Side-chain replacements in a minibinder against a dioxygenase ferredoxin subunit

The target was the ferredoxin subunit of 3-phenylpropionate/trans-cinnamate dioxygenase from Actinomycetospora.

Target sequence: MMAWEAVADVDQMEEGEPVRVELGDTPVCVVLLSDTEACAVHDTCTHQGQSLAEGHVTPEDEIVCPAHASTFDLHTGEARGIPAVAPVASFPCRIDDGAVWVDVGD

Starting binder sequence: SEEVRRKYEERFADWTLAELLKLAYYTAYAIKRRIAFHARKLREKGEFSIENLERALEEDEKLQESFIELAVLLRKIEEALQ

Here is the predicted structure of the unmutated complex.
Amino acid sequence: MMAWEAVADVDQMEEGEPVRVELGDTPVCVVLLSDTEACAVHDTCTHQGQSLAEGHVTPEDEIVCPAHASTFDLHTGEARGIPAVAPVASFPCRIDDGAVWVDVGD
Amino acid sequence: SEEVRRKYEERFADWTLAELLKLAYYTAYAIKRRIAFHARKLREKGEFSIENLERALEEDEKLQESFIELAVLLRKIEEALQ
Repeated sequence: MMAWEAVADVDQMEEGEPVRVELGDTPVCVVLLSDTEACAVHDTCTHQGQSLAEGHVTPEDEIVCPAHASTFDLHTGEARGIPAVAPVASFPCRIDDGAVWVDVGD
Repeated sequence: SEEVRRKYEERFADWTLAELLKLAYYTAYAIKRRIAFHARKLREKGEFSIENLERALEEDEKLQESFIELAVLLRKIEEALQ
């Protein structure tokens, strides 16, 4: 079950700046890491439910939750920095034809 | 601007020193990255000048908010160390 959606044109995104998009009922945090690489994770921090897109991206490709500075790996969704210990969902994400595509499934 | 400052004052009101220091580092890195992005885009368009960079930074509301966030974090750190 694949549900690829184009979420933004690459030329309208800023590297290292997370954006929140709603794909169906799923809020997704999307980050453009380079001209050729983008990541997508579920936007809801597993610690206290805050939006990850309101946070910052680290040099280690982690997203920082704005509530208590929990961090999550953008490639895998794994919790890397406390207080969060449970991962966020990671979604297939690719750049194709000048756009960032995300597959949240159904 | 004062509404943004109040937002961060409230958000960080009960944060520990460790959390404040951690986020201050990441906020500063995000500011650096965003300034570099503006400079690169201006250079790619052949429009780089100090005046054009200053205007781009001034017009970037998210960048201005990050400066306010960092300022609040630093003040909270100072208070925590006293």

Nothing here was measured; every structure and every effect on binding is a computed prediction.

1. The first design had leucine in place of Ala30, a residue in binder helix 2 that rested against target His56. With this replacement, predicted affinity slipped. The complex could not be modelled reliably, so crowding near His56 is only a guess. The starting design was kept.

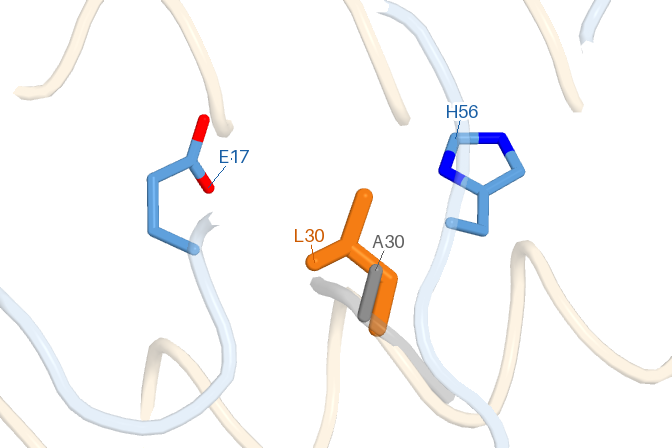
Leucine (orange) in place of Ala30 (gray), with target Glu17 and His56 in blue. Here and below, any dashes link polar atoms that lie close in one sampled model; the discussion ignores those that don't recur across predictions.

2. Next came tyrosine in place of Arg11 and histidine in place of Arg34. Arg11, in helix 1, grazed target Glu54 and Pro66, while Arg34, in helix 2, formed salt bridges with target Glu14 and Glu17. In this variant, the binder's predicted hold was far weaker. No dependable binding geometry emerged. Removing positive charge near an acidic surface may have hurt, but neither replacement could be blamed individually.

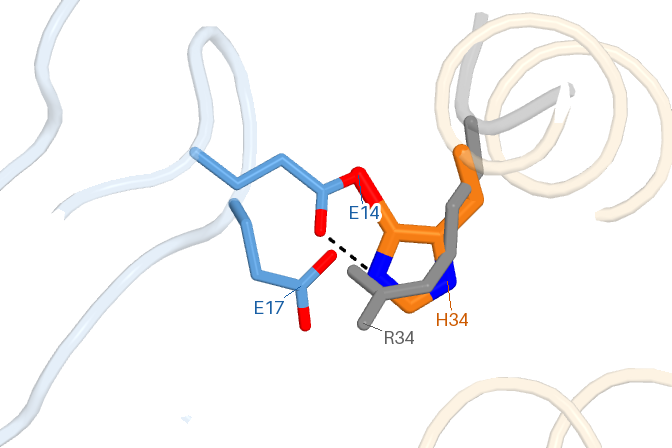
Histidine in place of Arg34, beside target Glu14 and Glu17.

3. This design put serine in place of Glu19 and valine in place of Tyr29, both in helix 2. Glu19 had hydrogen-bonded to target His68, and Tyr29 had lain against target Thr58 and Pro59. Here's what the pair did: it lowered predicted affinity. The binder's placement was uncertain, though either shorter side chain may have fallen short of its partners.

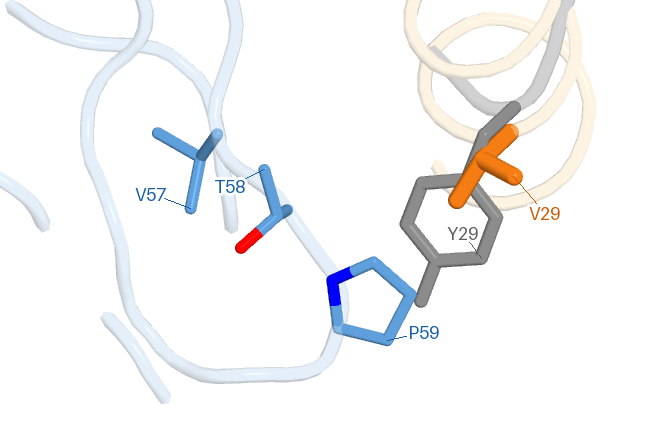
Valine in place of Tyr29, near target Val57, Thr58 and Pro59.

4. Asparagine went in place of Trp15, a binder loop residue that hydrogen-bonded to the backbone of target Ala67 and covered Ala67, His68 and Ala69. Where this replacement was made, predicted affinity climbed sharply. Asn15 retained the backbone bond. Binder Arg11 and Leu23 now met target Pro66, and Leu23 also reached Ala69, although binder Glu19 lost its bond to His68. The smaller residue probably let its neighbours settle against this target loop. This became the best design so far.

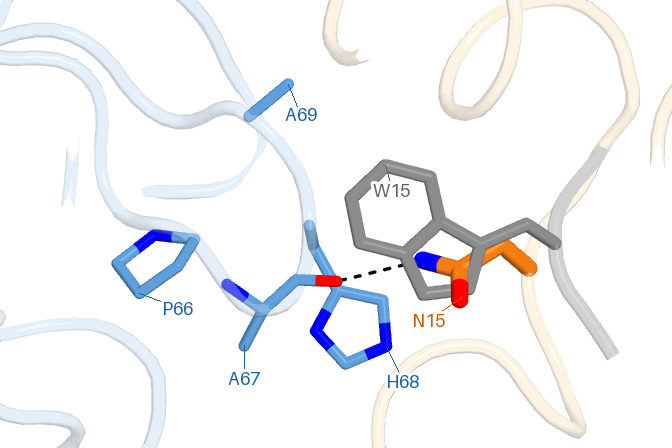
Asparagine in place of Trp15, with target Pro66 through Ala69.

5. With Asn15 carried forward, leucine was again tried in place of Ala30, which sat against target His56. In this variant, the modelled hold was weaker than in the best design so far. Leu30 only brushed target Glu17 and His56, and binder Tyr26, Arg34 and Phe37 each lost some packing, despite new contacts elsewhere. That suggested too little room for leucine.

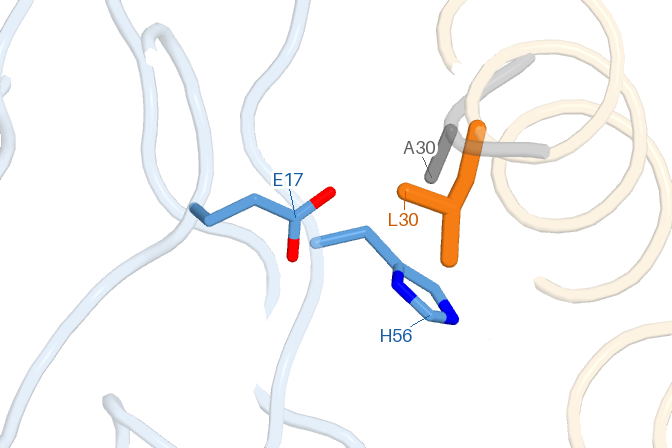
Leucine in place of Ala30, next to target Glu17 and His56.

6. Lysine in place of Arg34 was paired with asparagine in place of Phe37, also in helix 2. Arg34 had formed salt bridges with target Glu14 and Glu17, and Phe37 had leaned on Glu14. Together, the replacements raised predicted affinity. Lys34 kept the bridges, and Asn37 hydrogen-bonded to the backbone of target Glu15. Polar groups plausibly suited this acidic loop, though the gain could not be assigned to either residue. Both were carried into the new best design so far.

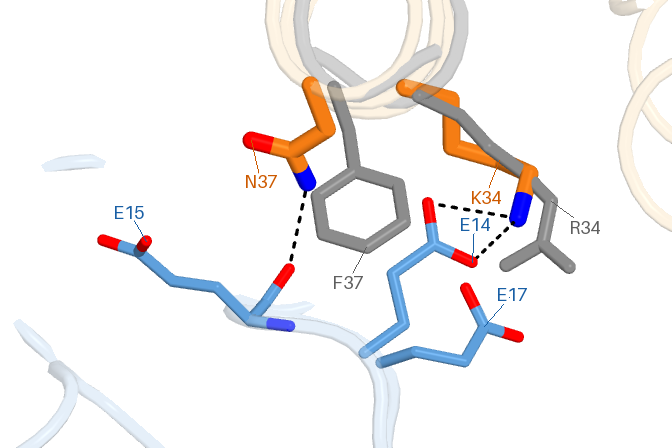
Lysine in place of Arg34 and asparagine in place of Phe37, with target Glu14, Glu15 and Glu17.

7. Tyrosine then went in place of Asn37, which had bonded to the backbone of target Glu15. Predicted affinity was roughly preserved. The ring lay along target Glu14 and Glu15, so packing may have made up for the lost hydrogen bond. Asn37 stayed.

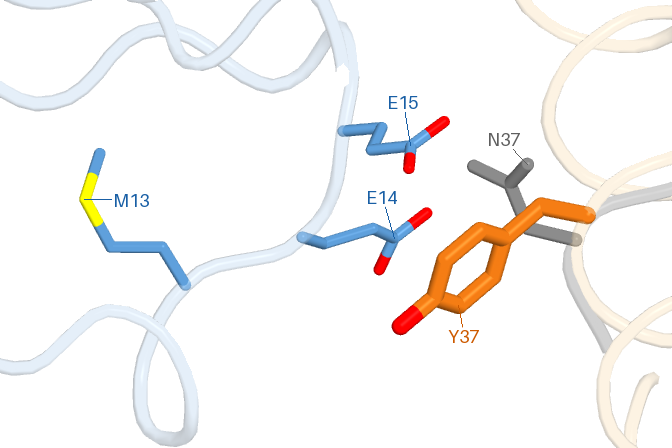
Tyrosine in place of Asn37, alongside target Met13, Glu14 and Glu15.

8. This design had methionine in place of Tyr29, whose ring contacted target Thr58 and Pro59. The binder's computed hold was far weaker. Met29 reached only Pro59. Among other shifts, binder Arg33 lost contact with target Gly16, and binder Lys22 moved its hydrogen bond from the backbone of target Ala69 to that of Ile82. The broad ring may have seated helix 2 in a way a flexible chain could not.

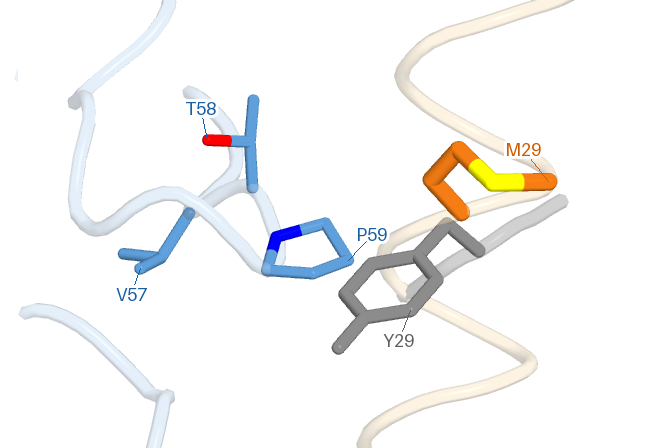
Methionine in place of Tyr29, with target Val57, Thr58 and Pro59.

9. Phenylalanine was put in place of Lys62, a helix 4 residue that by now only skimmed target Glu17 and Pro18. Here's what that did: it lowered predicted affinity. Phe62 found no lasting partner, binder Lys34 ceded its bridge with target Glu14 to binder Lys41, and binder Asp60 now lay near Glu17 instead of Glu14. Lys62 may have helped offset the surrounding negative charge even with little direct contact.

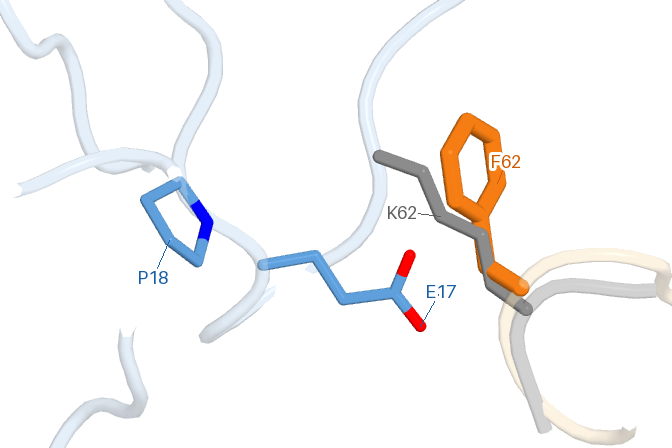
Phenylalanine in place of Lys62, near target Glu17 and Pro18.

10. Histidine went in place of Lys34, the salt-bridge partner of target Glu14 and Glu17. With this replacement, modelled affinity was essentially preserved. His34 hardly reached either glutamate, but binder Lys41 picked up a bridge to Glu14, perhaps compensating. The best design so far kept Lys34.

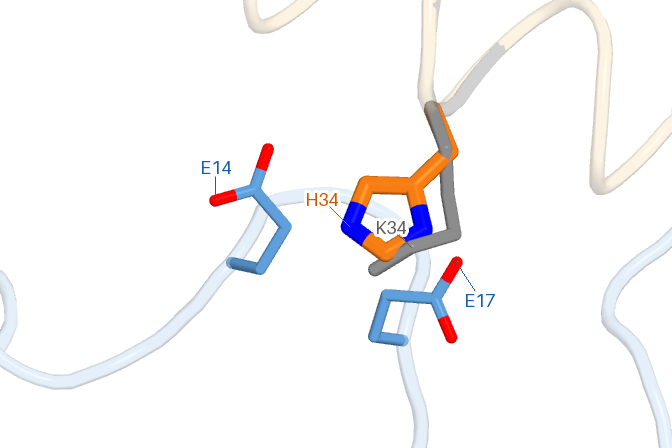
Histidine in place of Lys34, with target Glu14 and Glu17.

11. Methionine in place of Asn15 came with leucine in place of Tyr29. Asn15 had bonded to the backbone of target Ala67, and Tyr29 had spanned target Thr58 and Pro59. In this variant, the predicted hold was weaker. Met15 touched target His68 but lacked the backbone bond, and Leu29 contacted only Pro59. Either loss could have mattered.

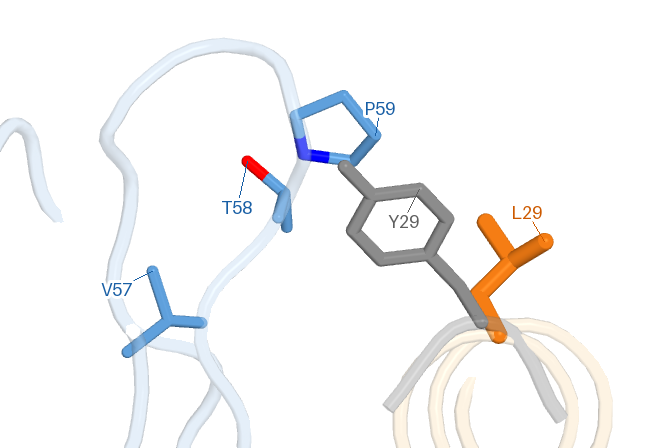
Leucine in place of Tyr29, beside target Val57, Thr58 and Pro59.

12. Leucine was tried in place of Ser66, a helix 4 residue in marginal contact with target His56. This left predicted affinity about the same. Leu66 made equally little contact, so added hydrophobic bulk alone seemed to offer nothing here. Ser66 was retained.

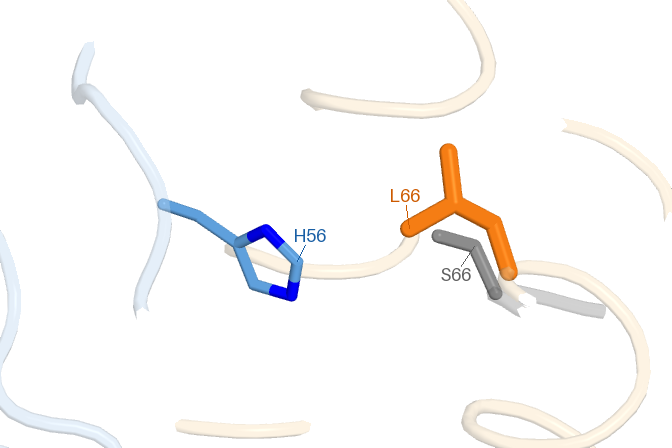
Leucine in place of Ser66, near target His56.

13. Alanine went in place of Glu69, which hydrogen-bonded from helix 4 to target His56. Where this replacement was made, computed affinity slipped. Ala69 had no stable contact with the target, and nothing else shifted, making the missing hydrogen bond the likely cause.

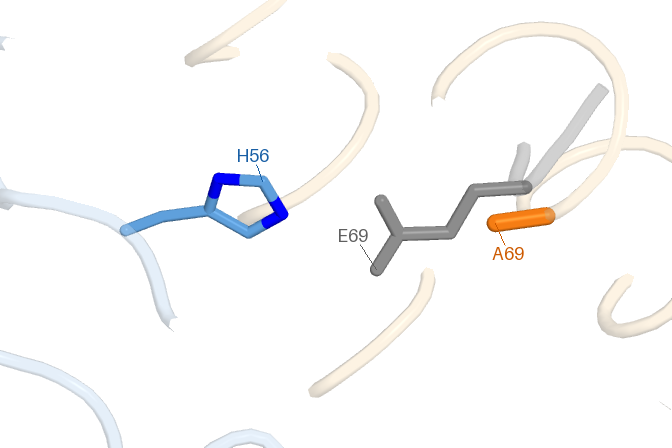
Alanine in place of Glu69, with target His56.

14. This design carried phenylalanine in place of Leu23, which sat in helix 2 against target Pro66 and Ala69. Its predicted hold was about unchanged. The ring additionally reached target Val64, Ala67 and His68, but binder Lys22 and Arg33 lost hydrogen bonds to the target backbone. Gains and losses apparently cancelled, and Leu23 stayed.

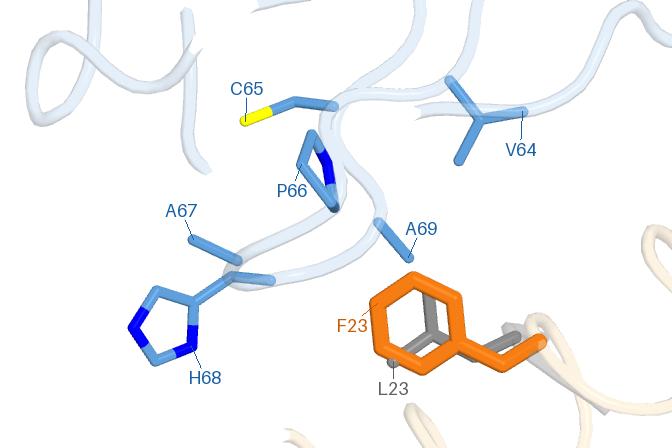
Phenylalanine in place of Leu23, with target Val64 through Ala69.

15. Threonine was put in place of Glu69, the hydrogen-bond partner of target His56. Here's what it did: it lowered predicted affinity. Thr69 made no persistent target contact, binder Arg11 came away from target Glu54 and Pro66, and binder Tyr29 left target Thr58. Although polar, threonine was probably too short to reach the histidine.

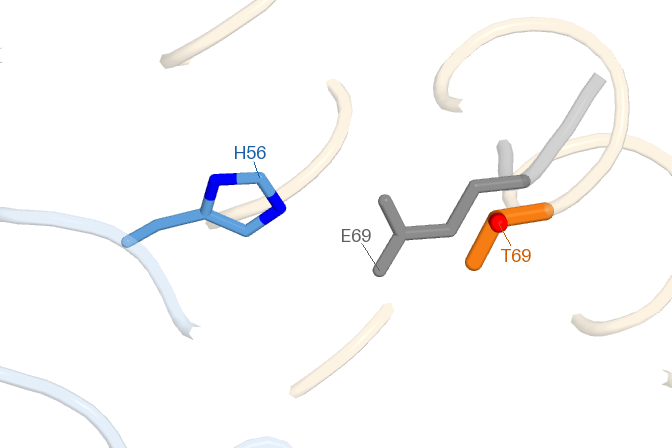
Threonine in place of Glu69, near target His56.

16. Tyrosine went in place of Ser66, which only grazed target His56. With this replacement, predicted affinity climbed. Tyr66 lay against target Glu17 and His56 and hydrogen-bonded to Glu17. Binder Lys34 gave up its bridge to Glu17 and gained packing with target Glu14. A ring tipped with a hydroxyl seemed to supply the reach and polarity that leucine lacked, and it was kept.

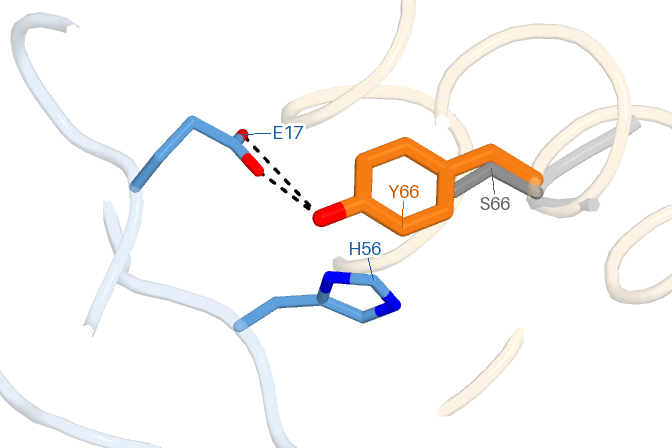
Tyrosine in place of Ser66, with target Glu17 and His56.

Design 16 was the best overall and was predicted to bind far better than the start. It combined asparagine in place of Trp15, lysine in place of Arg34, asparagine in place of Phe37 and tyrosine in place of Ser66.

Final binder sequence: SEEVRRKYEERFADNTLAELLKLAYYTAYAIKRKIANHARKLREKGEFSIENLERALEEDEKLQEYFIELAVLLRKIEEALQ

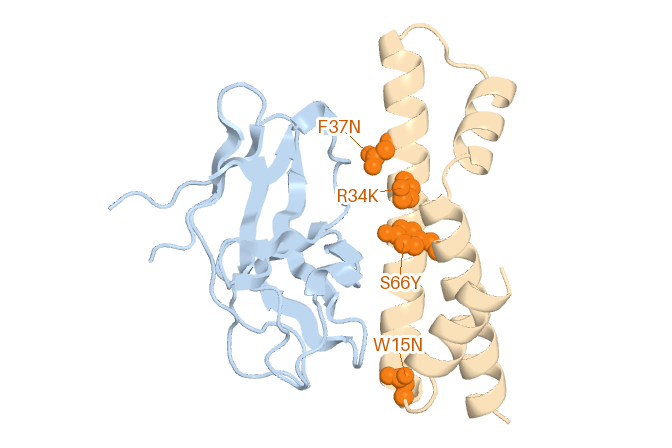
The whole final complex, with the target pale blue, the binder pale orange and the side chains that differ from the start as orange spheres.

For this target, the predictions favored a helix laid across the strands bearing His56, Thr58 and Val64. On the binder, that meant a small alanine at 30 and tyrosine at 29, beside the packing of Tyr26, which was never varied. Target His56 was best served by a long hydrogen-bonding glutamate at binder position 69 and a tyrosine at 66 that also reached target Glu17. By target Pro66 and Ala67, the preference was for a compact hydrogen-bonding asparagine at binder position 15, with either leucine or phenylalanine at 23.

Opposite the target's acidic loop, Glu14 to Glu17, the predictions favored a generally positive, polar binder surface, with some latitude: lysine or histidine at 34, and asparagine or tyrosine at 37. They argued against tryptophan at 15, leucine at 30, phenylalanine at 62, short side chains at 69 and, especially, trading the ring at 29 for methionine.